# Minibinder substitutions against ribosomal protein S25e

The target was S25e, a protein of the small (30S) ribosomal subunit in TACK-group archaea.

Target sequence: MSKRRREKAESAKEAPLLSESVEVRVLSPEIVKAVEKAVSRMKVITPYSVASSLKIPMSTAKKALRALEDEGKISPVVKSWKIVIYARGRGGE

Starting 92-residue binder: DDEEQRFKLVDKVDSASPLLPILTQMYVAFIEEFGSDKRKEKYVKKLRNKYYEYRRLIIEADKKGKSMKEKRKLAKEFIRFFNRLRLEAEND

The two are predicted to dock like this:
């Protein structure tokens, strides 16, 4: 739901900052490590769950999850119309 | 095949808690795709209403101790509605 602050939070000013940022800087190593820690506690991993848990933009959560997928740490279990949902590890091995 | 992947995921979930993130991610994706197009606002409103209805039904079923089969059935009903509404929104 709406986070207290959040979406609260929303900080309108934070949103415009994303439009001006270089995408590479939005995906810092610290953010990727935080996402890796957060997904270790999730049975079903979605970009929204990560974004809301860490209070980061959805685009950042999506990029971090793609990086973890590329490293083989999470696997897509749904990859369909604009929707990607993951599970930990290599699916079905 | 798209809908089938989500059905298979729902069938693998053995508690109610992970069903909600599945529905929420679908809802958010719909809003991301159609939410800025005023011509599609009717579809956004329909999905919003259905999403909150089914979220409530799953939470209530869990609190009442209903079977996992019943909770999965609720999630699948939302998935079927989502897919029909998405196709309508894309084709309008």
């Amino acid at each position: 739901m709406s986070k207290r602050r959040r979406e609260k939070a929303e900080s309108a000013k934070e949103a415009p900052l994303l439009s001006e940022s270089v995408e590479v800087r939005v995906l810092s190593p610290e953010i990727v490590k935080a996402v890796e820690k957060a997904v270790s506690r999730m049975k079903v991993i979605t970009p929204y769950s990560v974004a809301s848990s860490l209070k980061i933009p959805m685009s950042t959560a999506k990029k971090a999850l793609r990086a973890l997928e590329d490293e083989g740490k999470i696997s897509p279990v749904v990859k369909s119309w604009k929707i990607v949902i993951y599970a930990r590890g290599r699916g079905g091995e | 095949d798209d809908e089938e992947q989500r059905f298979k995921l729902v069938d693998k979930v053995d508690s109610a808690s992970p069903l909600l993130p599945i529905l929420t991610q679908m809802y958010v994706a719909f809003i991301e795709e159609f939410g800025s197009d005023k011509r599609k606002e009717k579809y956004v409103k329909k999905l919003r209403n259905k999403y909150y209805e089914y979220r409530r039904l799953i939470i209530e079923a869990d609190k009442k101790g209903k079977s996992m089969k019943e909770k999965r059935k609720l999630a699948k009903e939302f998935i079927r509605f989502f897919n029909r509404l998405r196709l309508e929104a894309e084709n309008d």

The target's site combined a loop and helical patch (Lys43 to Ser49, with Lys62 nearby) and a stretch from Val77 to Ile85, where two strands flanked a loop carrying Trp81. The binder faced it with helices 1, 2 and 4.

All structures and binding effects here were computed rather than measured, and may be mistaken. Each variant was compared with the template, the best design up to that point.

## V13G

V13G was predicted to bind much more weakly. Val13, in a binder loop, had only grazed target Val44, yet with glycine no reliable complex emerged. So slight a contact hardly explained this; glycine's flexibility may have loosened the loop.

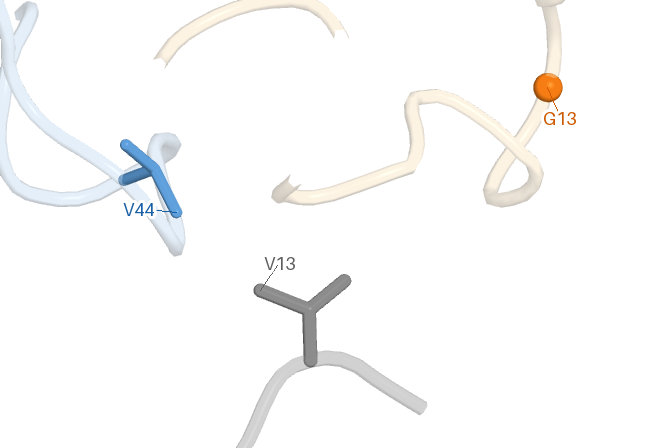
V13G laid onto the template's pose near target Val44, with the old side chain gray, the new orange and target residues blue. Throughout, dashed lines are the polar contacts of just the one model drawn; the description keeps to bonds found in a majority of the models.

## D2L and V28L

Together, D2L and V28L gave much weaker predicted binding, with no dependable pose. Binder Asp2 in helix 1 had rested against target Ser80, and binder Val28 in helix 2 against target Tyr48. Leucine removed a charge at the first position and added bulk at the second, but their effects could not be separated.

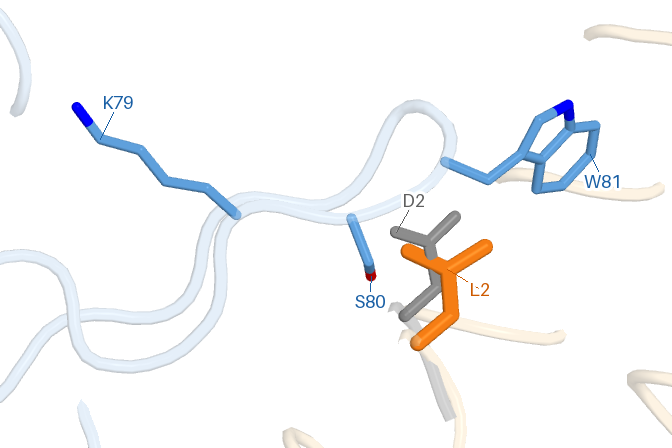
D2L beside target Lys79, Ser80 and Trp81.

## D2Y and E32F

The variant with D2Y and E32F was predicted to bind far more weakly, and its placement was uncertain. Binder Glu32 in helix 2 had formed a salt bridge with target Lys62, which phenylalanine cannot do. That was a plausible cause, although the tyrosine replacing binder Asp2 may also have contributed.

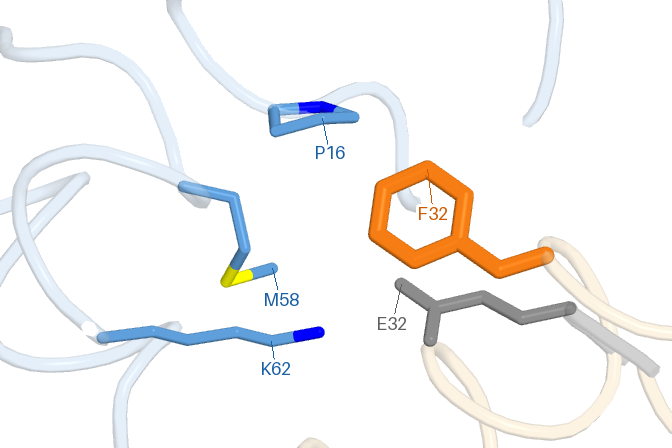
E32F with target Pro16, Met58 and Lys62.

## F82H

Predicted binding fell sharply with F82H. Binder Phe82 in helix 4 had packed against target Trp81 and Ile83, whereas the histidine variant found no convincing pose. A smaller, more polar ring probably suited these hydrophobic neighbours poorly.

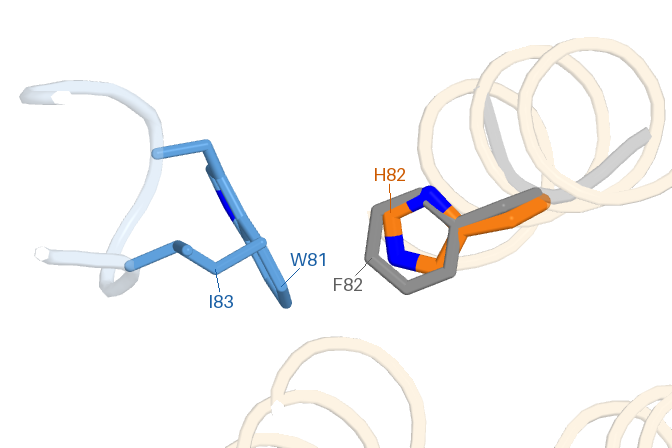
F82H overlaid on the template's pose at target Trp81 and Ile83.

## Q25K and R86T

Q25K with R86T was predicted to bind much more weakly and could not be placed reliably. Binder Gln25 in helix 2 had lain against target Thr46 and Pro47 and hydrogen-bonded to the Tyr48 backbone, while binder Arg86 in helix 4 had leaned on target Trp81. Lysine lacks glutamine's amide and threonine lacks arginine's reach, so either could have mattered.

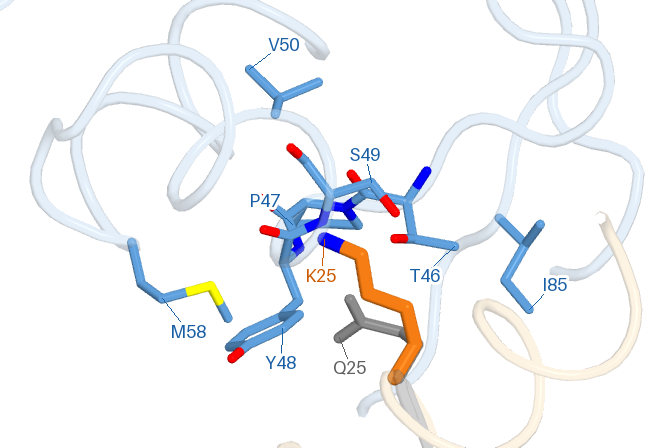
Q25K overlaid on the template's pose among target residues including Thr46, Pro47 and Tyr48.

## P18K

With P18K, modelled binding was far weaker. Binder Pro18, early in helix 2, had nestled against target Lys43 and Val44; the variant had no well-defined pose. Lysine may have been repelled by target Lys43, or the helix may have needed proline's rigidity there.

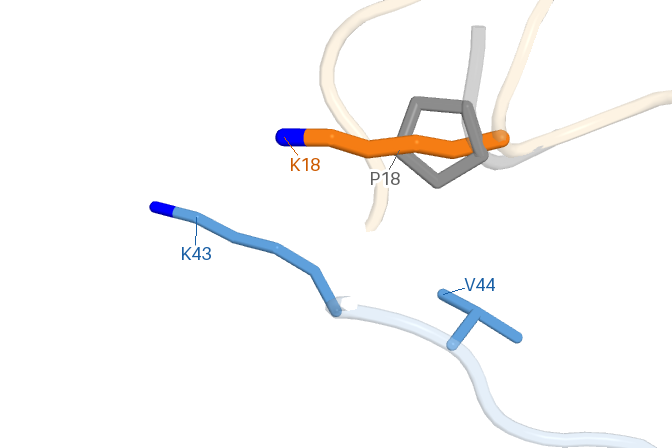
P18K next to target Lys43 and Val44.

## P21T and R86L

P21T with R86L was predicted to bind more tightly and became the template. In binder helix 2, Pro21 had only brushed target Thr46 and Ser49, whereas threonine packed against Val44 and Thr46. Binder Leu86 kept arginine's contact with target Trp81, offering the ring an uncharged, hydrophobic partner. Binder Phe30 also came against Trp81, while binder Ala29 drew back from target Ile83. Neither substitution could be credited alone.

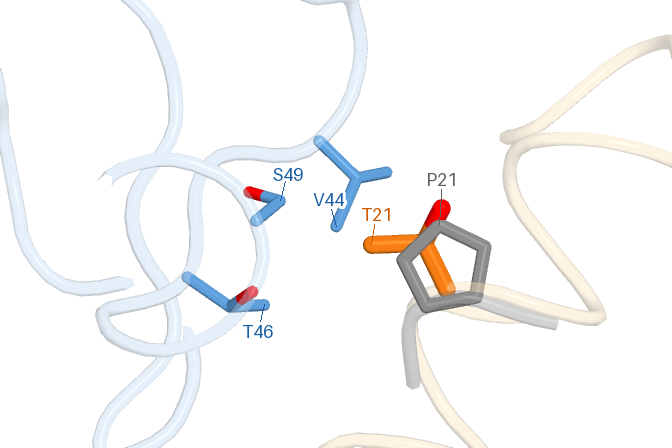
P21T with target Val44, Thr46 and Ser49.

## F30I

F30I was predicted to bind much more weakly. Isoleucine in binder helix 2 still touched target Trp81, as phenylalanine had, but binder Phe82 lost that contact, and binder Ala29 moved against target Trp81 and Ile83. The aromatic ring may have organized the packing around the tryptophan in a way that a branched side chain could not.

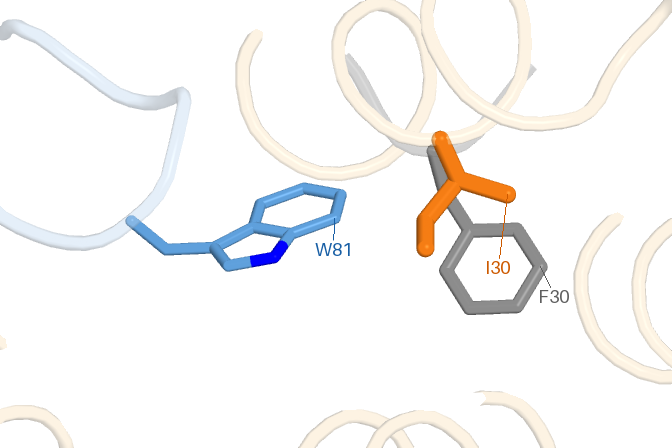
F30I against target Trp81.

## A29S and L86K

Far weaker binding was predicted for A29S with L86K, and no trustworthy complex formed. Binder Ala29 had lightly touched target Trp81, Lys82 and Ile83, and binder Leu86 had packed against Trp81. Both substitutions added polarity around the tryptophan. Position 86 had tolerated a charged arginine in the starting design, however, so charge alone was an incomplete explanation.

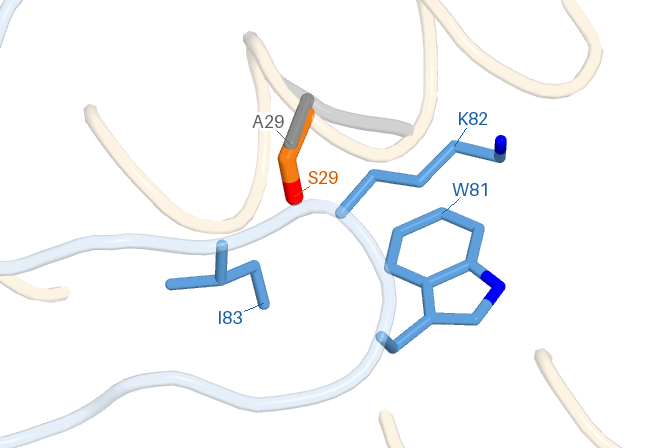
A29S overlaid on the template's pose by target Trp81, Lys82 and Ile83.

## R6F

R6F was predicted to bind more tightly and was carried forward, joining P21T and R86L in the template. Arg6 in binder helix 1 had touched target Val78 and hydrogen-bonded to Ser80. Phenylalanine gave up that bond but covered Val78, Ser80 and Ile83, suggesting that this strand surface preferred a hydrophobic partner. Binder Asp2 gained a hydrogen bond to target Ser80, and binder Ala29 regained target Ile83, though binder Ile22 left target Ile85.

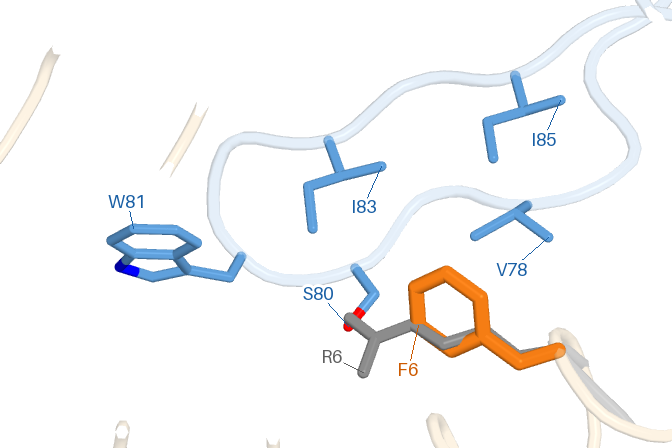
R6F with target Val78, Ser80, Trp81, Ile83 and Ile85.

## D14N

For D14N, predicted binding was much weaker, and the pose became uncertain. Asp14, in a binder loop, had made a salt bridge with target Lys43. Asparagine is similar in shape but neutral, so the charge may have mattered, either for attracting the target or for holding the loop's shape.

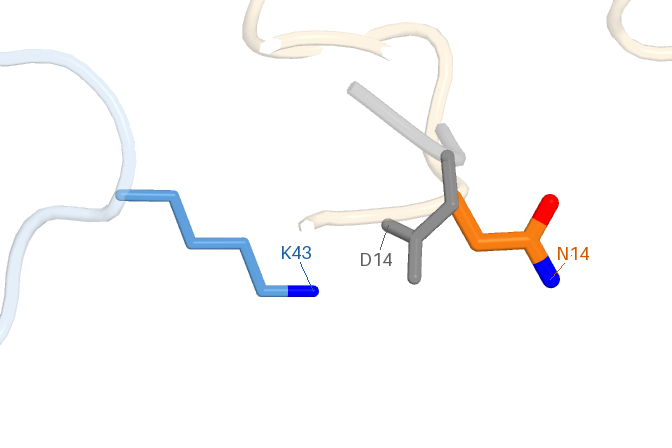
D14N overlaid on the template's pose beside target Lys43.

## L9G

L9G weakened predicted binding greatly. Leu9 in binder helix 1 had covered target Val77, Val78 and Ile85, while glycine scarcely reached Val78. Binder Asp2 also lost its packing against target Ser80, and binder Gln5 its hold on target Val78 and Lys79. New contacts from binder Ile22 and Gln25 to target Ile85 did not compensate. The leucine seemed to anchor its helix to the strands.

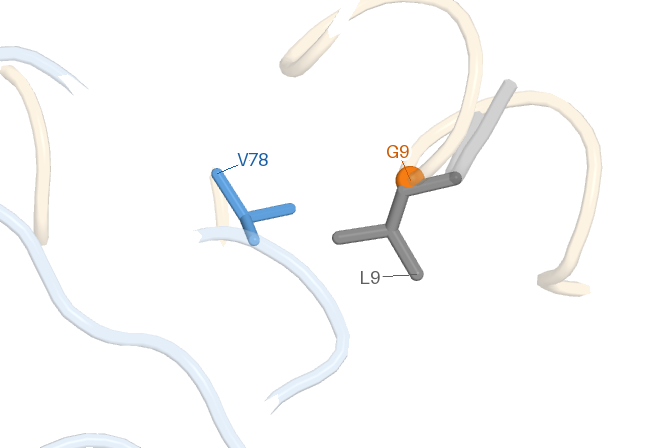
L9G near target Val78, with the old binder laid onto the new pose.

## K73R

K73R left predicted binding about the same, and the template was kept. Neither lysine nor arginine at this position in binder helix 4 made lasting contact with the target, and the positive charge was preserved.

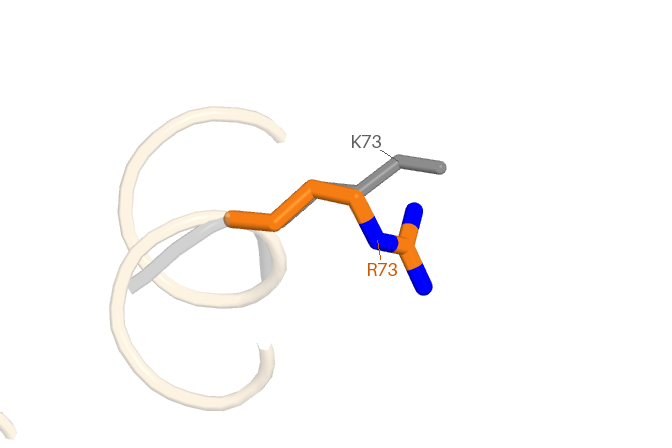
K73R, with no target residue close enough to be drawn.

## F6Y

F6Y was predicted to bind about as tightly as the template and was not adopted. The binder's tyrosine kept phenylalanine's contacts with target Val78 and Ser80 but lost Ile83. That contact therefore appeared dispensable, and the hydroxyl brought no evident benefit.

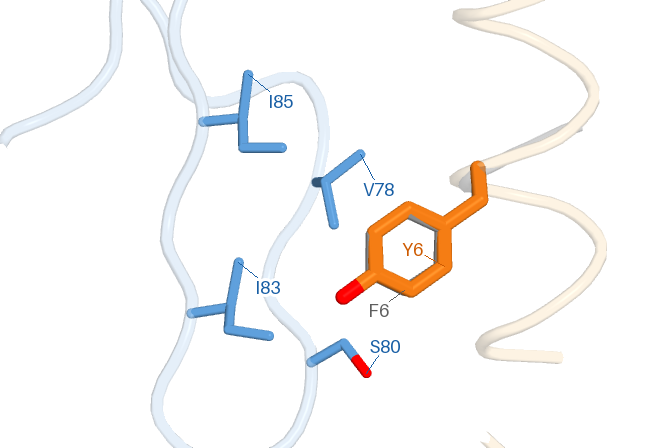
F6Y with target Val78, Ser80, Ile83 and Ile85.

## L9K

The L9K variant was predicted to bind far more weakly, without a credible pose. It put a charge where binder Leu9 had met target Val77, Val78 and Ile85. Together with L9G, this suggested that the position needed both bulk and hydrophobicity.

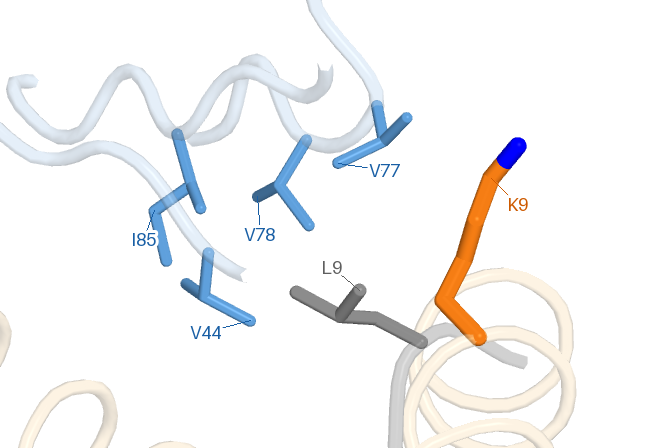
L9K overlaid on the template's pose among target Val44, Val77, Val78 and Ile85.

## T21A

T21A made little difference to predicted binding, so threonine stayed. Binder Thr21 had packed against target Val44 and Thr46; alanine only skimmed Thr46 and Ser49, while binder Ile22 returned to target Ile85. Threonine's packing thus seemed unnecessary. The earlier gain may have come from removing proline from the helix, from R86L, or from both.

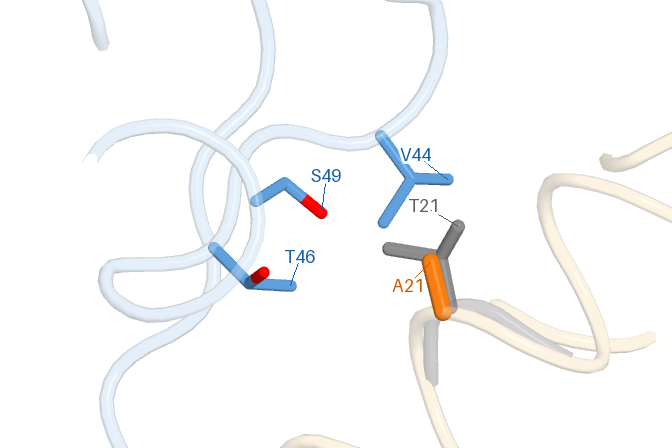
T21A beside target Val44, Thr46 and Ser49.

## F6L and T21V

Predicted binding held roughly level with F6L and T21V, and neither was retained. Binder Leu6 kept only Val78 of phenylalanine's target partners, and binder Ala29 lost target Ile83. Binder Val21 matched threonine's packing against target Val44 and Thr46. Position 6 apparently did not require a ring, although the two substitutions could have offset each other.

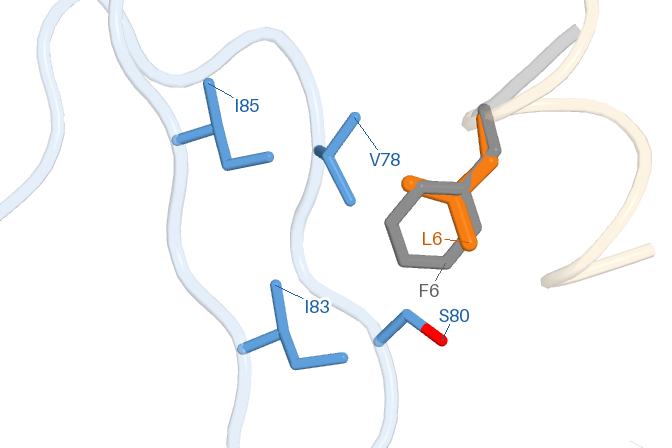
F6L with target Val78, Ser80, Ile83 and Ile85.

## D2R

D2R was predicted to bind much as the template did and was set aside. Binder Asp2 had packed against and hydrogen-bonded to target Ser80, while arginine merely brushed Ser80 and Trp81. This tolerance hinted that V28L and E32F drove the losses in the earlier pairs, though those used another template and other residues at position 2.

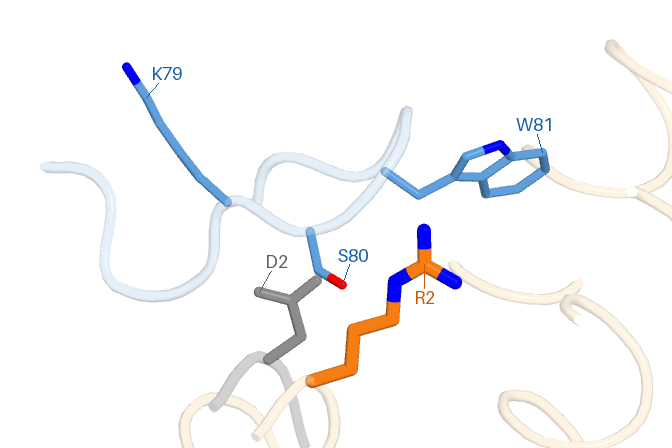
D2R near target Lys79, Ser80 and Trp81.

## Q5M

With Q5M, predicted binding was essentially unchanged, and the template stood. Methionine in binder helix 1 kept glutamine's packing against target Val78 but lost the hydrogen bond to the Lys79 backbone. The salt bridge from binder Asp14 to target Lys43 also disappeared, so that bridge alone probably did not explain the D14N result.

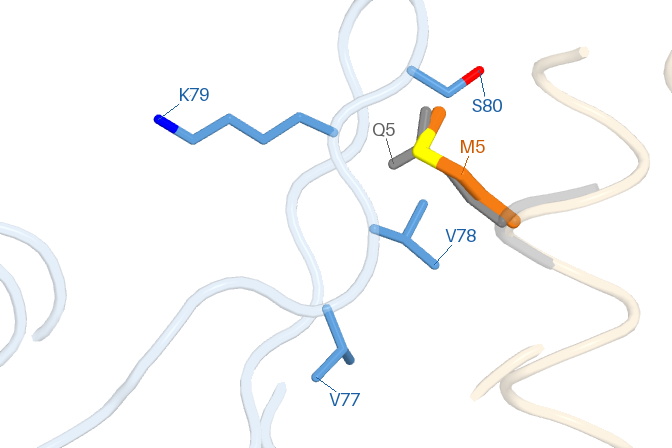
Q5M alongside target Val77, Val78, Lys79 and Ser80.

## The best design

The best design carried R6F, P21T and R86L. It was predicted to bind far more tightly than the starting binder, with a confidently modelled interface.

Final sequence: DDEEQFFKLVDKVDSASPLLTILTQMYVAFIEEFGSDKRKEKYVKKLRNKYYEYRRLIIEADKKGKSMKEKRKLAKEFIRFFNRLLLEAEND

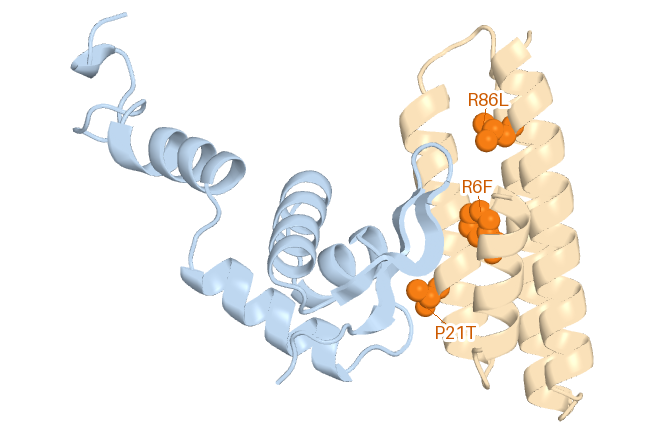
The final complex, with the target pale blue, the binder pale orange and the side chains changed from the start as orange spheres.

## What the target wanted

The predictions favored hydrophobic cover in two places. On the target's strands, binder position 9 needed a bulky nonpolar side chain such as leucine against Val77, Val78 and Ile85. Binder position 6 did better with phenylalanine than arginine, with tyrosine and probably leucine also acceptable. Around target Trp81, they favored phenylalanine at binder positions 30 and 82 and, less certainly, leucine at 86.

Near target Lys43 and Val44, the predictions favored keeping binder Val13, Asp14 and Pro18. Evidence for keeping binder Gln25 and Val28 at target Tyr48, Ala29 at Ile83 and Glu32 at Lys62 came only from paired substitutions. Binder positions 2, 5, 21 and 73 each tolerated change.

The substitutions to avoid, by these predictions, were glycine at binder positions 9 or 13, lysine at 9 or 18, asparagine at 14, and smaller or more polar replacements for the phenylalanines around target Trp81.